# Designing a minibinder against yeast CIN4

The target is the GTP-binding protein CIN4 from Saccharomyces cerevisiae.

Target sequence: MGLLSIIRKQKLRDKEIRCLILGLDNSGKSTIVNKLLPKDEQNNDGIMPTVGFQIHSLMIKDVTISLWDIGGQRTLRPFWDNYFDKTQAMIWCIDVSLSMRFDETLQELKELINRDENRIGYECAVIVVLNKIDLVEDKSELHRRCLLVESELKCLFKPDIRIELVKCSGVTGEGIDNLRDRLVESCHFTQ

Starting binder: MRRRRSAKYRLEIYRSKNGRPLSSFEDGELILVIDFPASYSSEDAIEVMFQFADFLSENSKDDFLFVIRDL

This is the structural model for those sequences.
Amino acid sequence: MGLLSIIRKQKLRDKEIRCLILGLDNSGKSTIVNKLLPKDEQNNDGIMPTVGFQIHSLMIKDVTISLWDIGGQRTLRPFWDNYFDKTQAMIWCIDVSLSMRFDETLQELKELINRDENRIGYECAVIVVLNKIDLVEDKSELHRRCLLVESELKCLFKPDIRIELVKCSGVTGEGIDNLRDRLVESCHFTQ
Amino acid sequence: MRRRRSAKYRLEIYRSKNGRPLSSFEDGELILVIDFPASYSSEDAIEVMFQFADFLSENSKDDFLFVIRDL
Repeated sequence: MGLLSIIRKQKLRDKEIRCLILGLDNSGKSTIVNKLLPKDEQNNDGIMPTVGFQIHSLMIKDVTISLWDIGGQRTLRPFWDNYFDKTQAMIWCIDVSLSMRFDETLQELKELINRDENRIGYECAVIVVLNKIDLVEDKSELHRRCLLVESELKCLFKPDIRIELVKCSGVTGEGIDNLRDRLVESCHFTQ
Repeated sequence: MRRRRSAKYRLEIYRSKNGRPLSSFEDGELILVIDFPASYSSEDAIEVMFQFADFLSENSKDDFLFVIRDL
């Protein structure tokens, strides 16, 4: 910690975190981001798919969150690792309405976490968002899919990796307050 | 047909206006354009994009949009 970081913590960054939001194309990342915005600034019809890369500055309670909304394209994945050392939380979005993509999304997450076994899940909190729960009409089937994903996550990673699961609908807003709570808790992730 | 040494990729960086979230290009102010000649790969352009994102996020609370275009 450099001598100037004390001043920055006190004035600008004492309760600031950097968060990445990731996932496969069309997993609902942009809709989740929109629901995290203040309600008077939300635009449900104007959300464009991420063509490039966005950074949002969000205030949740008294925590400032620098949210990096990176496209789901595989070409951007190799570059994520260089910037995880400043990241306190990673959100991985999974579309639970598309169970045929579960293997694909879990494999991508596994590859990402395995590239840096010393940070992701230890120094960088992992929040897995089970998104689009509103699109699974049969609640027993929804429950089964969520349990399946949870079971696979437990098998893919060491038990001491910190992974939080949050069930959400970016359309209805269900689960978004829980997600906000997990993000705020990430500001205490340092030793 | 991109065999010439003209610019091949363009990085555009937009910043939010008046503290409003970015929902489209029209909501932002274009603050930087970088053209990459054909000797650069798309991976080079992406790396530069992330370096700027790292710098801007540490020095501003604005919203930013980063776009790479094929030219």

All structures and effects here are computed rather than measured, with each outcome drawn from a comparison of predicted interfaces.

## 1. Positions 58 and 66

The first mutant changes binder glutamate 58 to phenylalanine and phenylalanine 66 to tyrosine, and predicted affinity falls sharply. In the starting design, our template, helical Glu58 forms a salt bridge with target Lys86, while Phe66, on the third strand, lies against target Phe53 and Ile55. The mutant cannot be placed reliably, so the lost charge and the added hydroxyl both remain suspects.

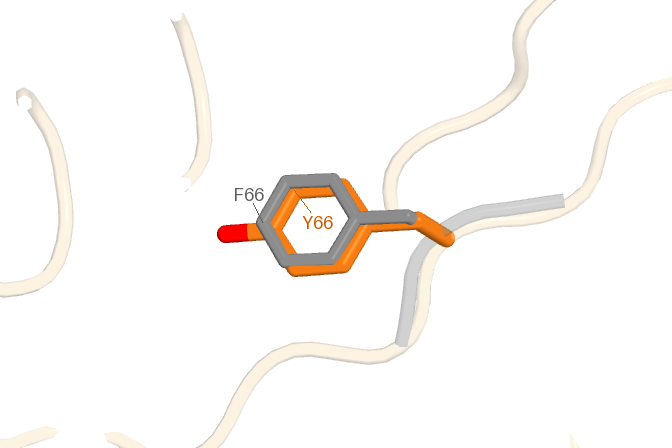
Phenylalanine 66 to tyrosine, with the old binder laid onto the new pose; close-ups show old side chains in gray, new ones in orange and any target residues in blue. Each close-up shows one of several predicted models, with close polar atoms joined by dashes; some don't hold up in repeat predictions, and the text doesn't count them.

## 2. Positions 22 and 24

Changing leucine 22 to valine and serine 24 to lysine, both in a binder loop, leaves predicted affinity about the same. The backbone hydrogen bond from position 22 to target Gln54 goes, and Lys24 only grazes target Ile47. Binder Ile68 gains backbone pairing with target Val51, perhaps compensating. Neither replacement is kept.

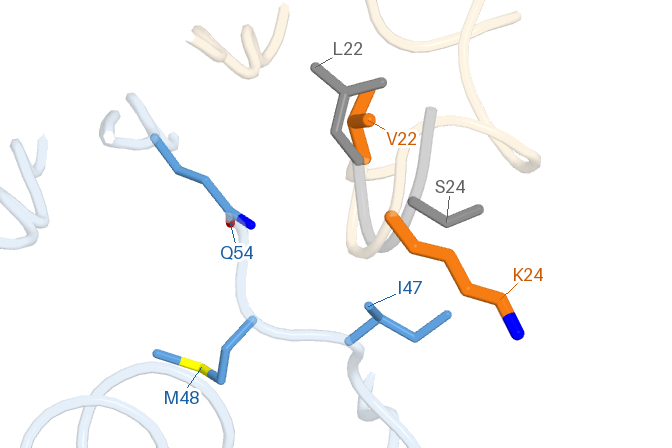
Leucine 22 to valine and serine 24 to lysine, with target Ile47, Met48 and Gln54.

## 3. Positions 59 and 66

With asparagine 59 to glutamine and phenylalanine 66 to tyrosine, predicted affinity is far lower, and the pose is uncertain. Binder Asn59, on the helix, has no stable target contact to lose. Suspicion therefore falls on Tyr66, shared with mutant 1, whose hydroxyl may suit the nonpolar surface of target Phe53 and Ile55 poorly.

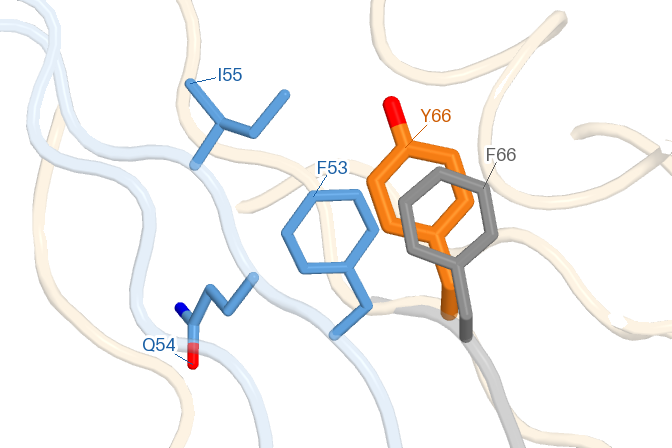
Phenylalanine 66 to tyrosine, with target Phe53, Gln54 and Ile55.

## 4. Positions 53 and 61

Alanine 53 to glutamate comes with lysine 61 to valine, and predicted affinity falls steeply. The template's helical Ala53 nestles against target Phe53 and Trp68, and its loop residue Lys61 pairs with target Glu16. Forcing a charge against aromatic rings and removing a salt bridge could each be costly, but there is no dependable pose to check.

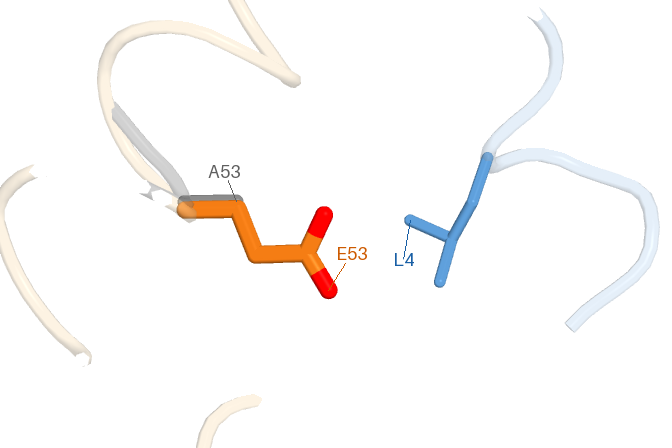
Alanine 53 to glutamate, with the old binder laid onto the new pose and target Leu4 drawn.

## 5. Positions 50 and 57

Two helix replacements, phenylalanine 50 to leucine and serine 57 to isoleucine, give much lower predicted affinity. Binder Phe50 normally sits among target Phe53, Trp68, Ile70, Phe79 and Tyr83, and binder Ser57 hydrogen-bonds to target Arg18. Leucine may underfill that hydrophobic patch, and isoleucine adds bulk while removing a hydroxyl. With the placement unresolved, both explanations are tentative.

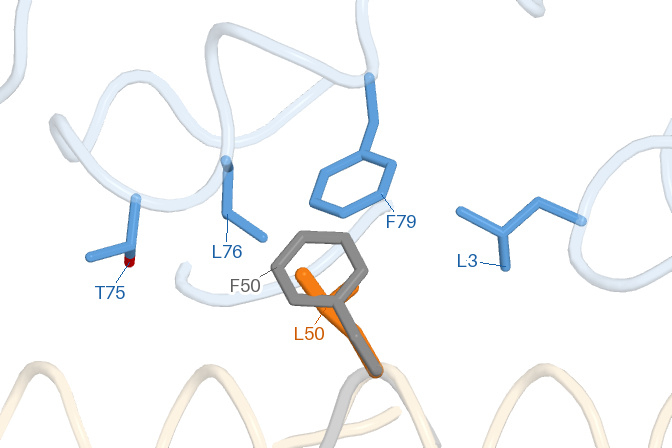
Phenylalanine 50 to leucine, with the old binder laid onto the new pose, near target Leu3, Thr75, Leu76 and Phe79.

## 6. Positions 51 and 65

This mutant takes glutamine 51 to phenylalanine and leucine 65 to valine. Predicted affinity is essentially unchanged, and the template stays. Helix position 51 bonds to target Tyr83 through its backbone, which phenylalanine can do too, and on the strand Val65 touches target Gln54 as leucine did.

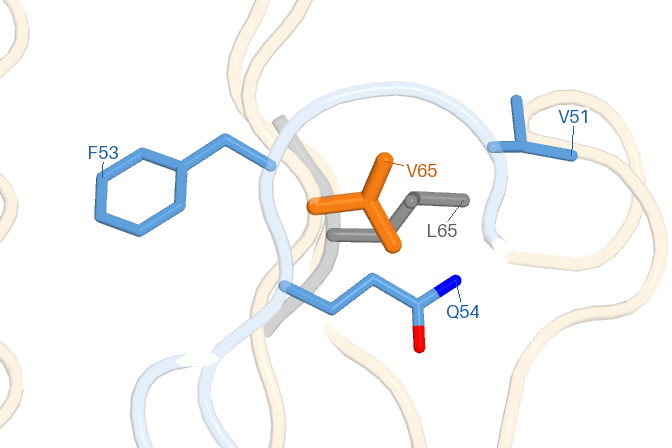
Leucine 65 to valine, with target Val51, Phe53 and Gln54.

## 7. Positions 21, 64 and 70

After proline 21 to serine, phenylalanine 64 to tyrosine and aspartate 70 to glutamate, predicted affinity holds level. Binder Ser21 trades proline's packing against target Glu41 for glancing contacts. On the strand, Tyr64 retains the backbone pairing with target Ile55, and position 70 has no steady partner either way. None is carried forward.

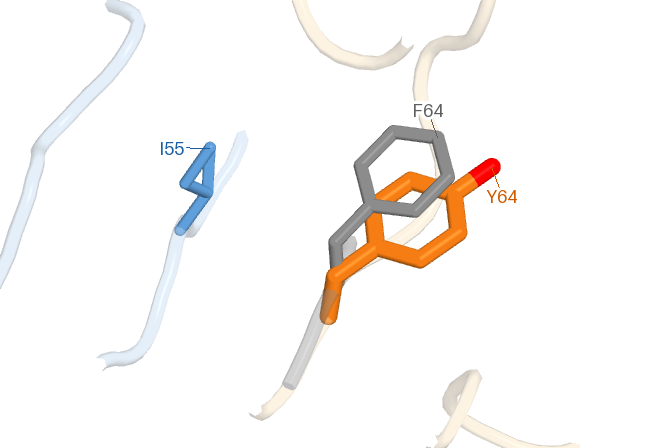
Phenylalanine 64 to tyrosine, beside target Ile55.

## 8. Positions 49 and 64

Changing methionine 49 to isoleucine and phenylalanine 64 to asparagine lowers predicted affinity. In the template, Met49 rests on target Phe53 and the Phe64 backbone pairs with target Ile55. A beta-branched residue could disturb the helix, and asparagine generally makes a poor strand residue, though the mutant's pose is too uncertain to confirm either.

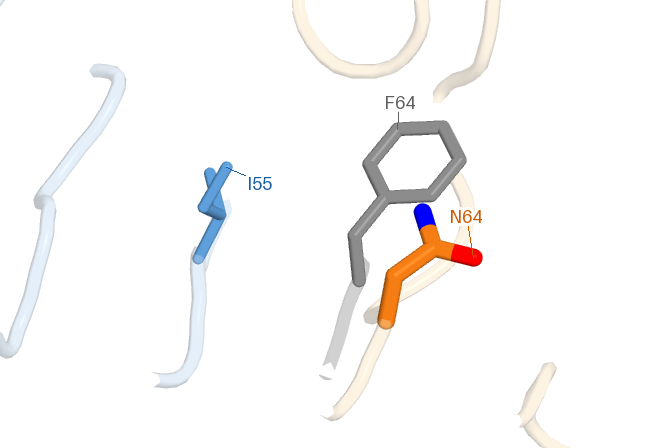
Phenylalanine 64 to asparagine, beside target Ile55.

## 9. Positions 21 and 58

With proline 21 to alanine and glutamate 58 to aspartate, predicted affinity rises. Binder Glu58 reached only target Lys86, whereas the shorter Asp58 forms salt bridges with both Arg18 and Lys86. Binder Ser57 switches its hydrogen bond from target Arg18 to Ser66, and loop position 21 shifts its packing from target Glu41 to Leu37. Better charge pairing is a plausible cause, although Ala21 may contribute. Both replacements enter the template.

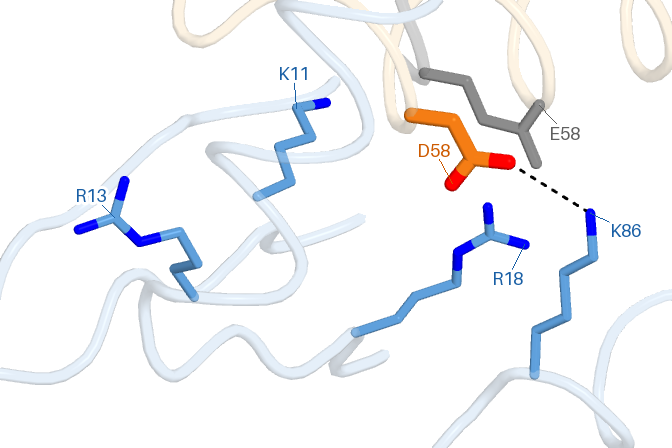
Glutamate 58 to aspartate, with target Lys11, Arg13, Arg18 and Lys86.

## 10. Positions 23 and 43

Serine 23 to arginine and glutamate 43 to aspartate make little difference to predicted affinity. Unlike the serine, binder Arg23 engages the target, hydrogen-bonding to the Glu41 backbone and, through its own backbone, to Gln54. Helical Asp43 still lies against target Phe79. The added bonds bring no evident net benefit, and the template is retained.

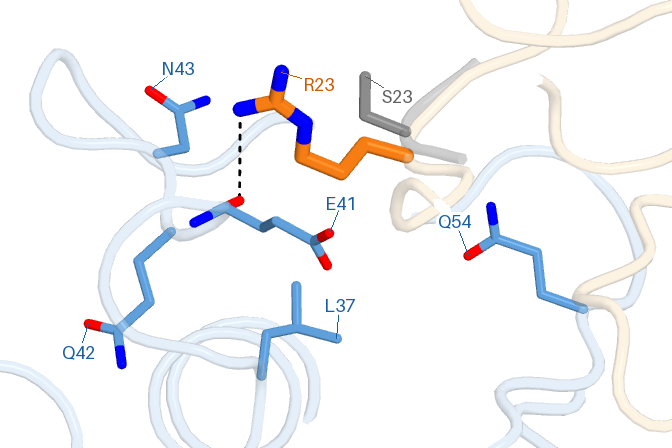
Serine 23 to arginine, with target Leu37, Glu41, Gln42, Asn43 and Gln54.

## 11. Positions 49 and 58

Next come methionine 49 to valine and aspartate 58 to tyrosine, and predicted affinity falls. Binder Val49 still meets target Phe53, but Tyr58 finds no lasting partner, so its salt bridges to target Arg18 and Lys86 are gone. Losing the acid seems the likelier cause, though valine in the helix may also cost something.

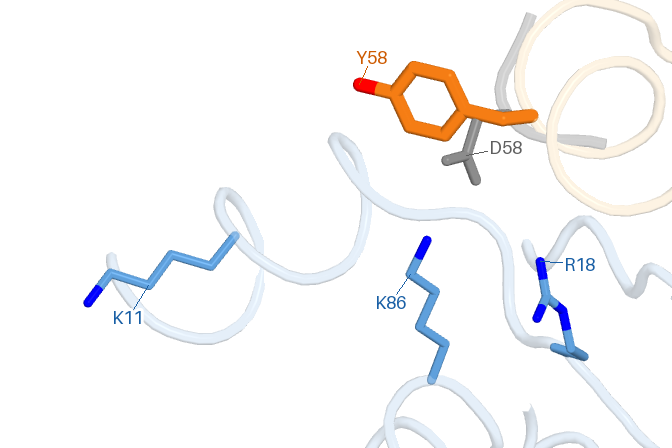
Aspartate 58 to tyrosine, with target Lys11, Arg18 and Lys86.

## 12. Positions 23, 54 and 63

This mutant combines serine 23 to arginine, aspartate 54 to glutamate and aspartate 63 to asparagine. Predicted affinity is far higher, and all three join the template. Binder Arg23 hydrogen-bonds to target Asn34 and the Glu41 backbone, while binder Arg20 gains a salt bridge with target Asp40 and packing against Glu41. On the strand, Asn63 gives up target His56 but keeps its bond to the backbone of target Ser57.

Helix position 54 loses its salt bridges to target Arg18 and Lys86 and approaches the like-charged Asp85, which does not explain a gain. The benefit may instead come from presenting a less negative surface to target Asp40 and Glu41.

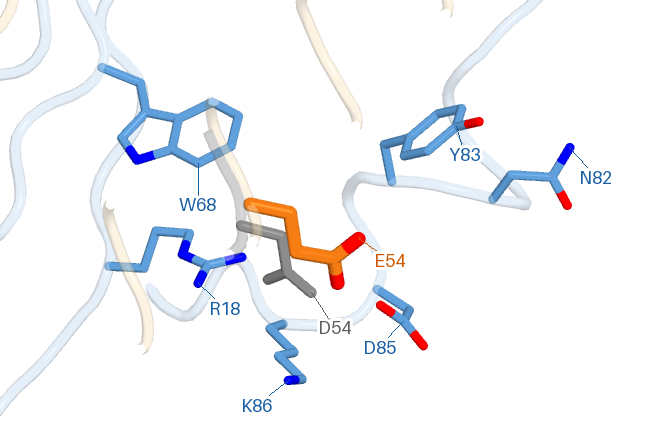
Aspartate 54 to glutamate, with target Arg18, Trp68, Tyr83, Asp85 and Lys86.

## 13. Positions 51 and 61

On changing glutamine 51 to aspartate and lysine 61 to asparagine, predicted affinity is lower. Binder Asp51 still hydrogen-bonds to target Tyr83 but lacks the packing that glutamine makes there in this template. Binder Asn61 preserves the backbone bond to target Ser57. Reduced packing or the more negative net charge could be responsible.

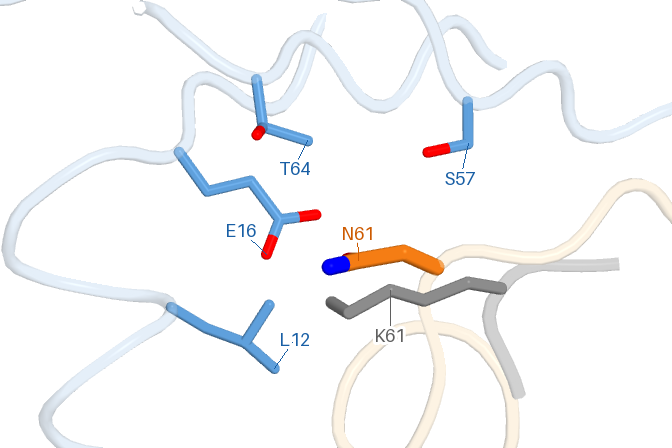
Lysine 61 to asparagine, with target Leu12, Glu16, Ser57 and Thr64.

## 14. Positions 23 and 63

Here the replacements are arginine 23 to serine and asparagine 63 to aspartate, and predicted affinity falls a long way. Binder Asp63 regains target His56 but sits near the negative Glu41, and Ser23 pairs with the backbone of target Ile47. The binder loop releases its Arg20 and Ala21 contacts with target Asp40, Glu41 and Leu37.

Since Glu54 remains, it seems insufficient to explain mutant 12. Arg23 brought no gain in mutant 10, which points to Asn63, alone or in combination.

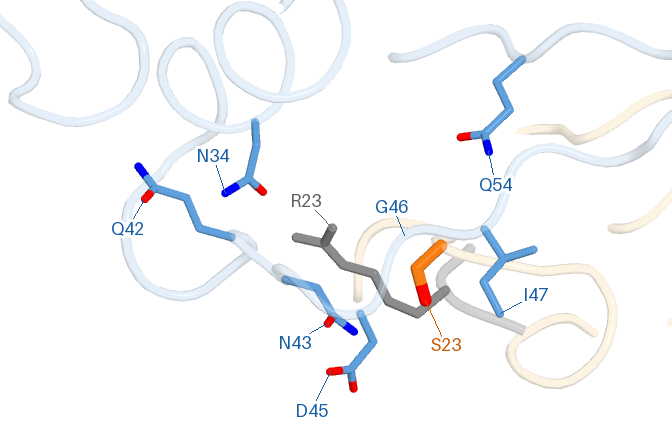
Arginine 23 to serine, with target Asn34, Gln42, Asn43, Ile47 and Gln54.

## 15. Positions 22 and 46

Leucine 22 to serine with isoleucine 46 to methionine gives far lower predicted affinity. Locally little changes: Ser22 keeps the backbone bond to target Gln54, and helical Met46 still touches target Thr75 and Phe79. However, binder Arg20 and Ala21 lose the same contacts as in mutant 14. A hydrophobic residue at 22 may support the loop, consistent with valine being tolerated earlier, but Met46 cannot be cleared.

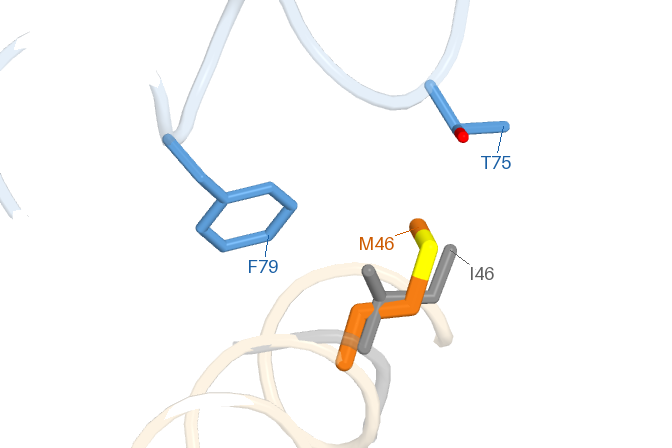
Isoleucine 46 to methionine, with target Thr75 and Phe79.

## 16. Positions 43, 52 and 66

With glutamate 43 to aspartate, phenylalanine 52 to tyrosine and phenylalanine 66 to leucine, predicted affinity falls. Binder Asp43, tolerated before, rests on target Phe79, and helix position 52 has no regular target contact. Leu66 keeps the contacts with target Phe53 and Ile55, though it may fill the space less well than a ring. Binder Arg20 also loses its salt bridge to target Asp40, so the cause is unsettled.

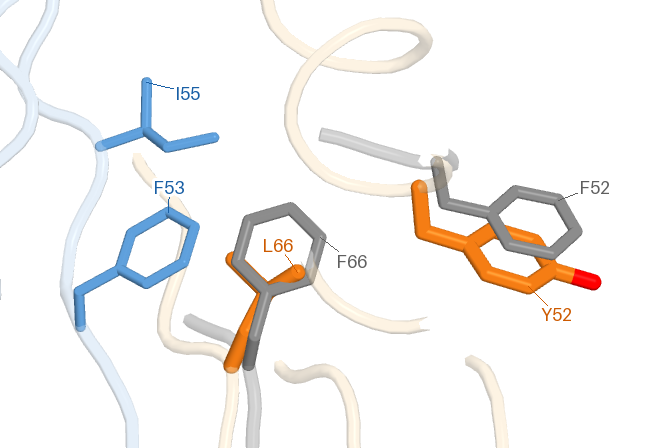
Phenylalanine 66 to leucine and phenylalanine 52 to tyrosine, with target Phe53 and Ile55.

## 17. Positions 38 and 53

Alanine 38 to glutamate and alanine 53 to glycine leave predicted affinity roughly where it was, and neither is kept. Loop position 38 stays out of the interface, while Gly53 only brushes target Phe53 and Trp68, against which alanine packed. New contacts between binder Arg23 and target Asn44 may offset that loss.

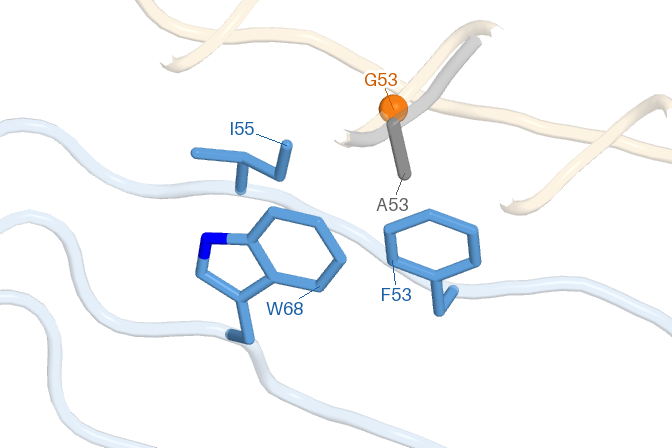
Alanine 53 to glycine, with target Phe53, Ile55 and Trp68.

## 18. Positions 25, 49 and 64

The mutant carrying phenylalanine 25 to valine, methionine 49 to leucine and phenylalanine 64 to glutamine has much lower predicted affinity and no trustworthy pose. In the template, loop residue Phe25 has no steady target partner, Met49 touches target Phe53, and Phe64 pairs with target Ile55 through its backbone. The rings may support the binder's own fold, but, as in mutant 8, their loss is confounded with that of Met49.

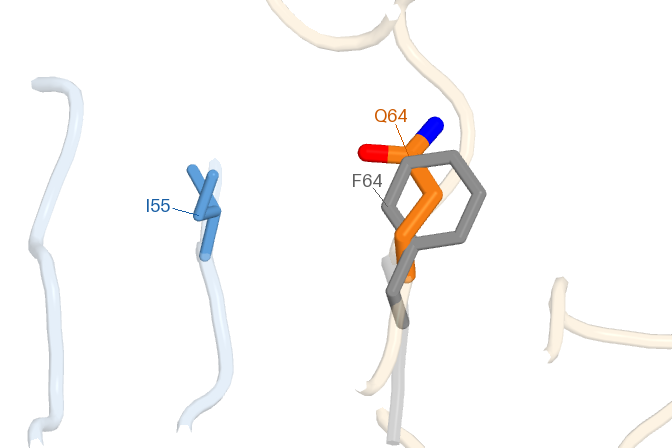
Phenylalanine 64 to glutamine, beside target Ile55.

## 19. Positions 21 and 64

With alanine 21 to serine and phenylalanine 64 to tyrosine, predicted affinity rises slightly, and both are kept. Binder Ser21 stays against target Leu37 and adds a hydrogen bond to His56 and a backbone bond to Glu41. Tyr64 maintains the pairing with target Ile55. Both replacements appeared in mutant 7 without benefit, so their value may depend on the changes made since.

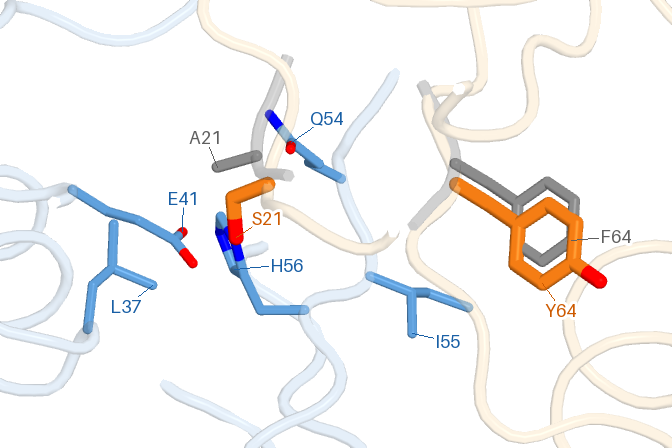
Alanine 21 to serine and phenylalanine 64 to tyrosine, with target Leu37, Glu41, Gln54, Ile55 and His56.

## What the predictions favor

Mutant 19 is the best design overall, with far higher predicted affinity than the start. It carries Ser21, Arg23, Glu54, Asp58, Asn63 and Tyr64.

Final binder: MRRRRSAKYRLEIYRSKNGRSLRSFEDGELILVIDFPASYSSEDAIEVMFQFAEFLSDNSKDNYLFVIRDL

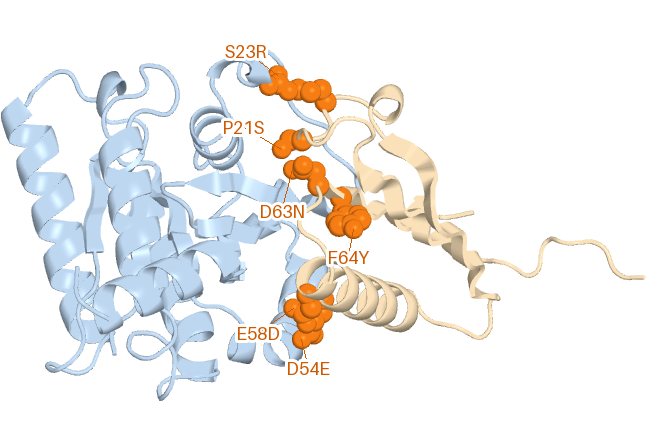
The final complex, with the target pale blue, the binder pale orange and side chains that differ from the start as orange spheres.

The predictions favor a hydrophobic helix face against the target's aromatic patch. Binder Phe50 is central, flanked by Ile46 on target Leu76 and Phe79, Met49 on target Phe53, and a small residue at 53 beside target Trp68. Alongside, binder strand residues 64, 66 and 68 pair with the backbone of target Ile55, Phe53 and Val51. Phenylalanine is preferred at 66, and either phenylalanine or tyrosine serves at 64.

Around this core, the favored charges complement the target. Binder acids at 54 and 58 both pair with target Arg18 and Lys86 in the final model. Near target Asp40, Glu41 and Asn44, the best designs have arginines at 20 and 23, together with a small residue at 21, leucine at 22 and neutral asparagine at 63.

The changes to avoid are inferred from mutants with several replacements, so each is provisional. The predictions disfavor tyrosine or leucine at 66, a smaller side chain at 50, a charge at 53, and loss of Met49 or the ring at 64. They also weigh against an aromatic residue at 58, an acid at 63, and changes that pull binder Arg20 away from target Asp40.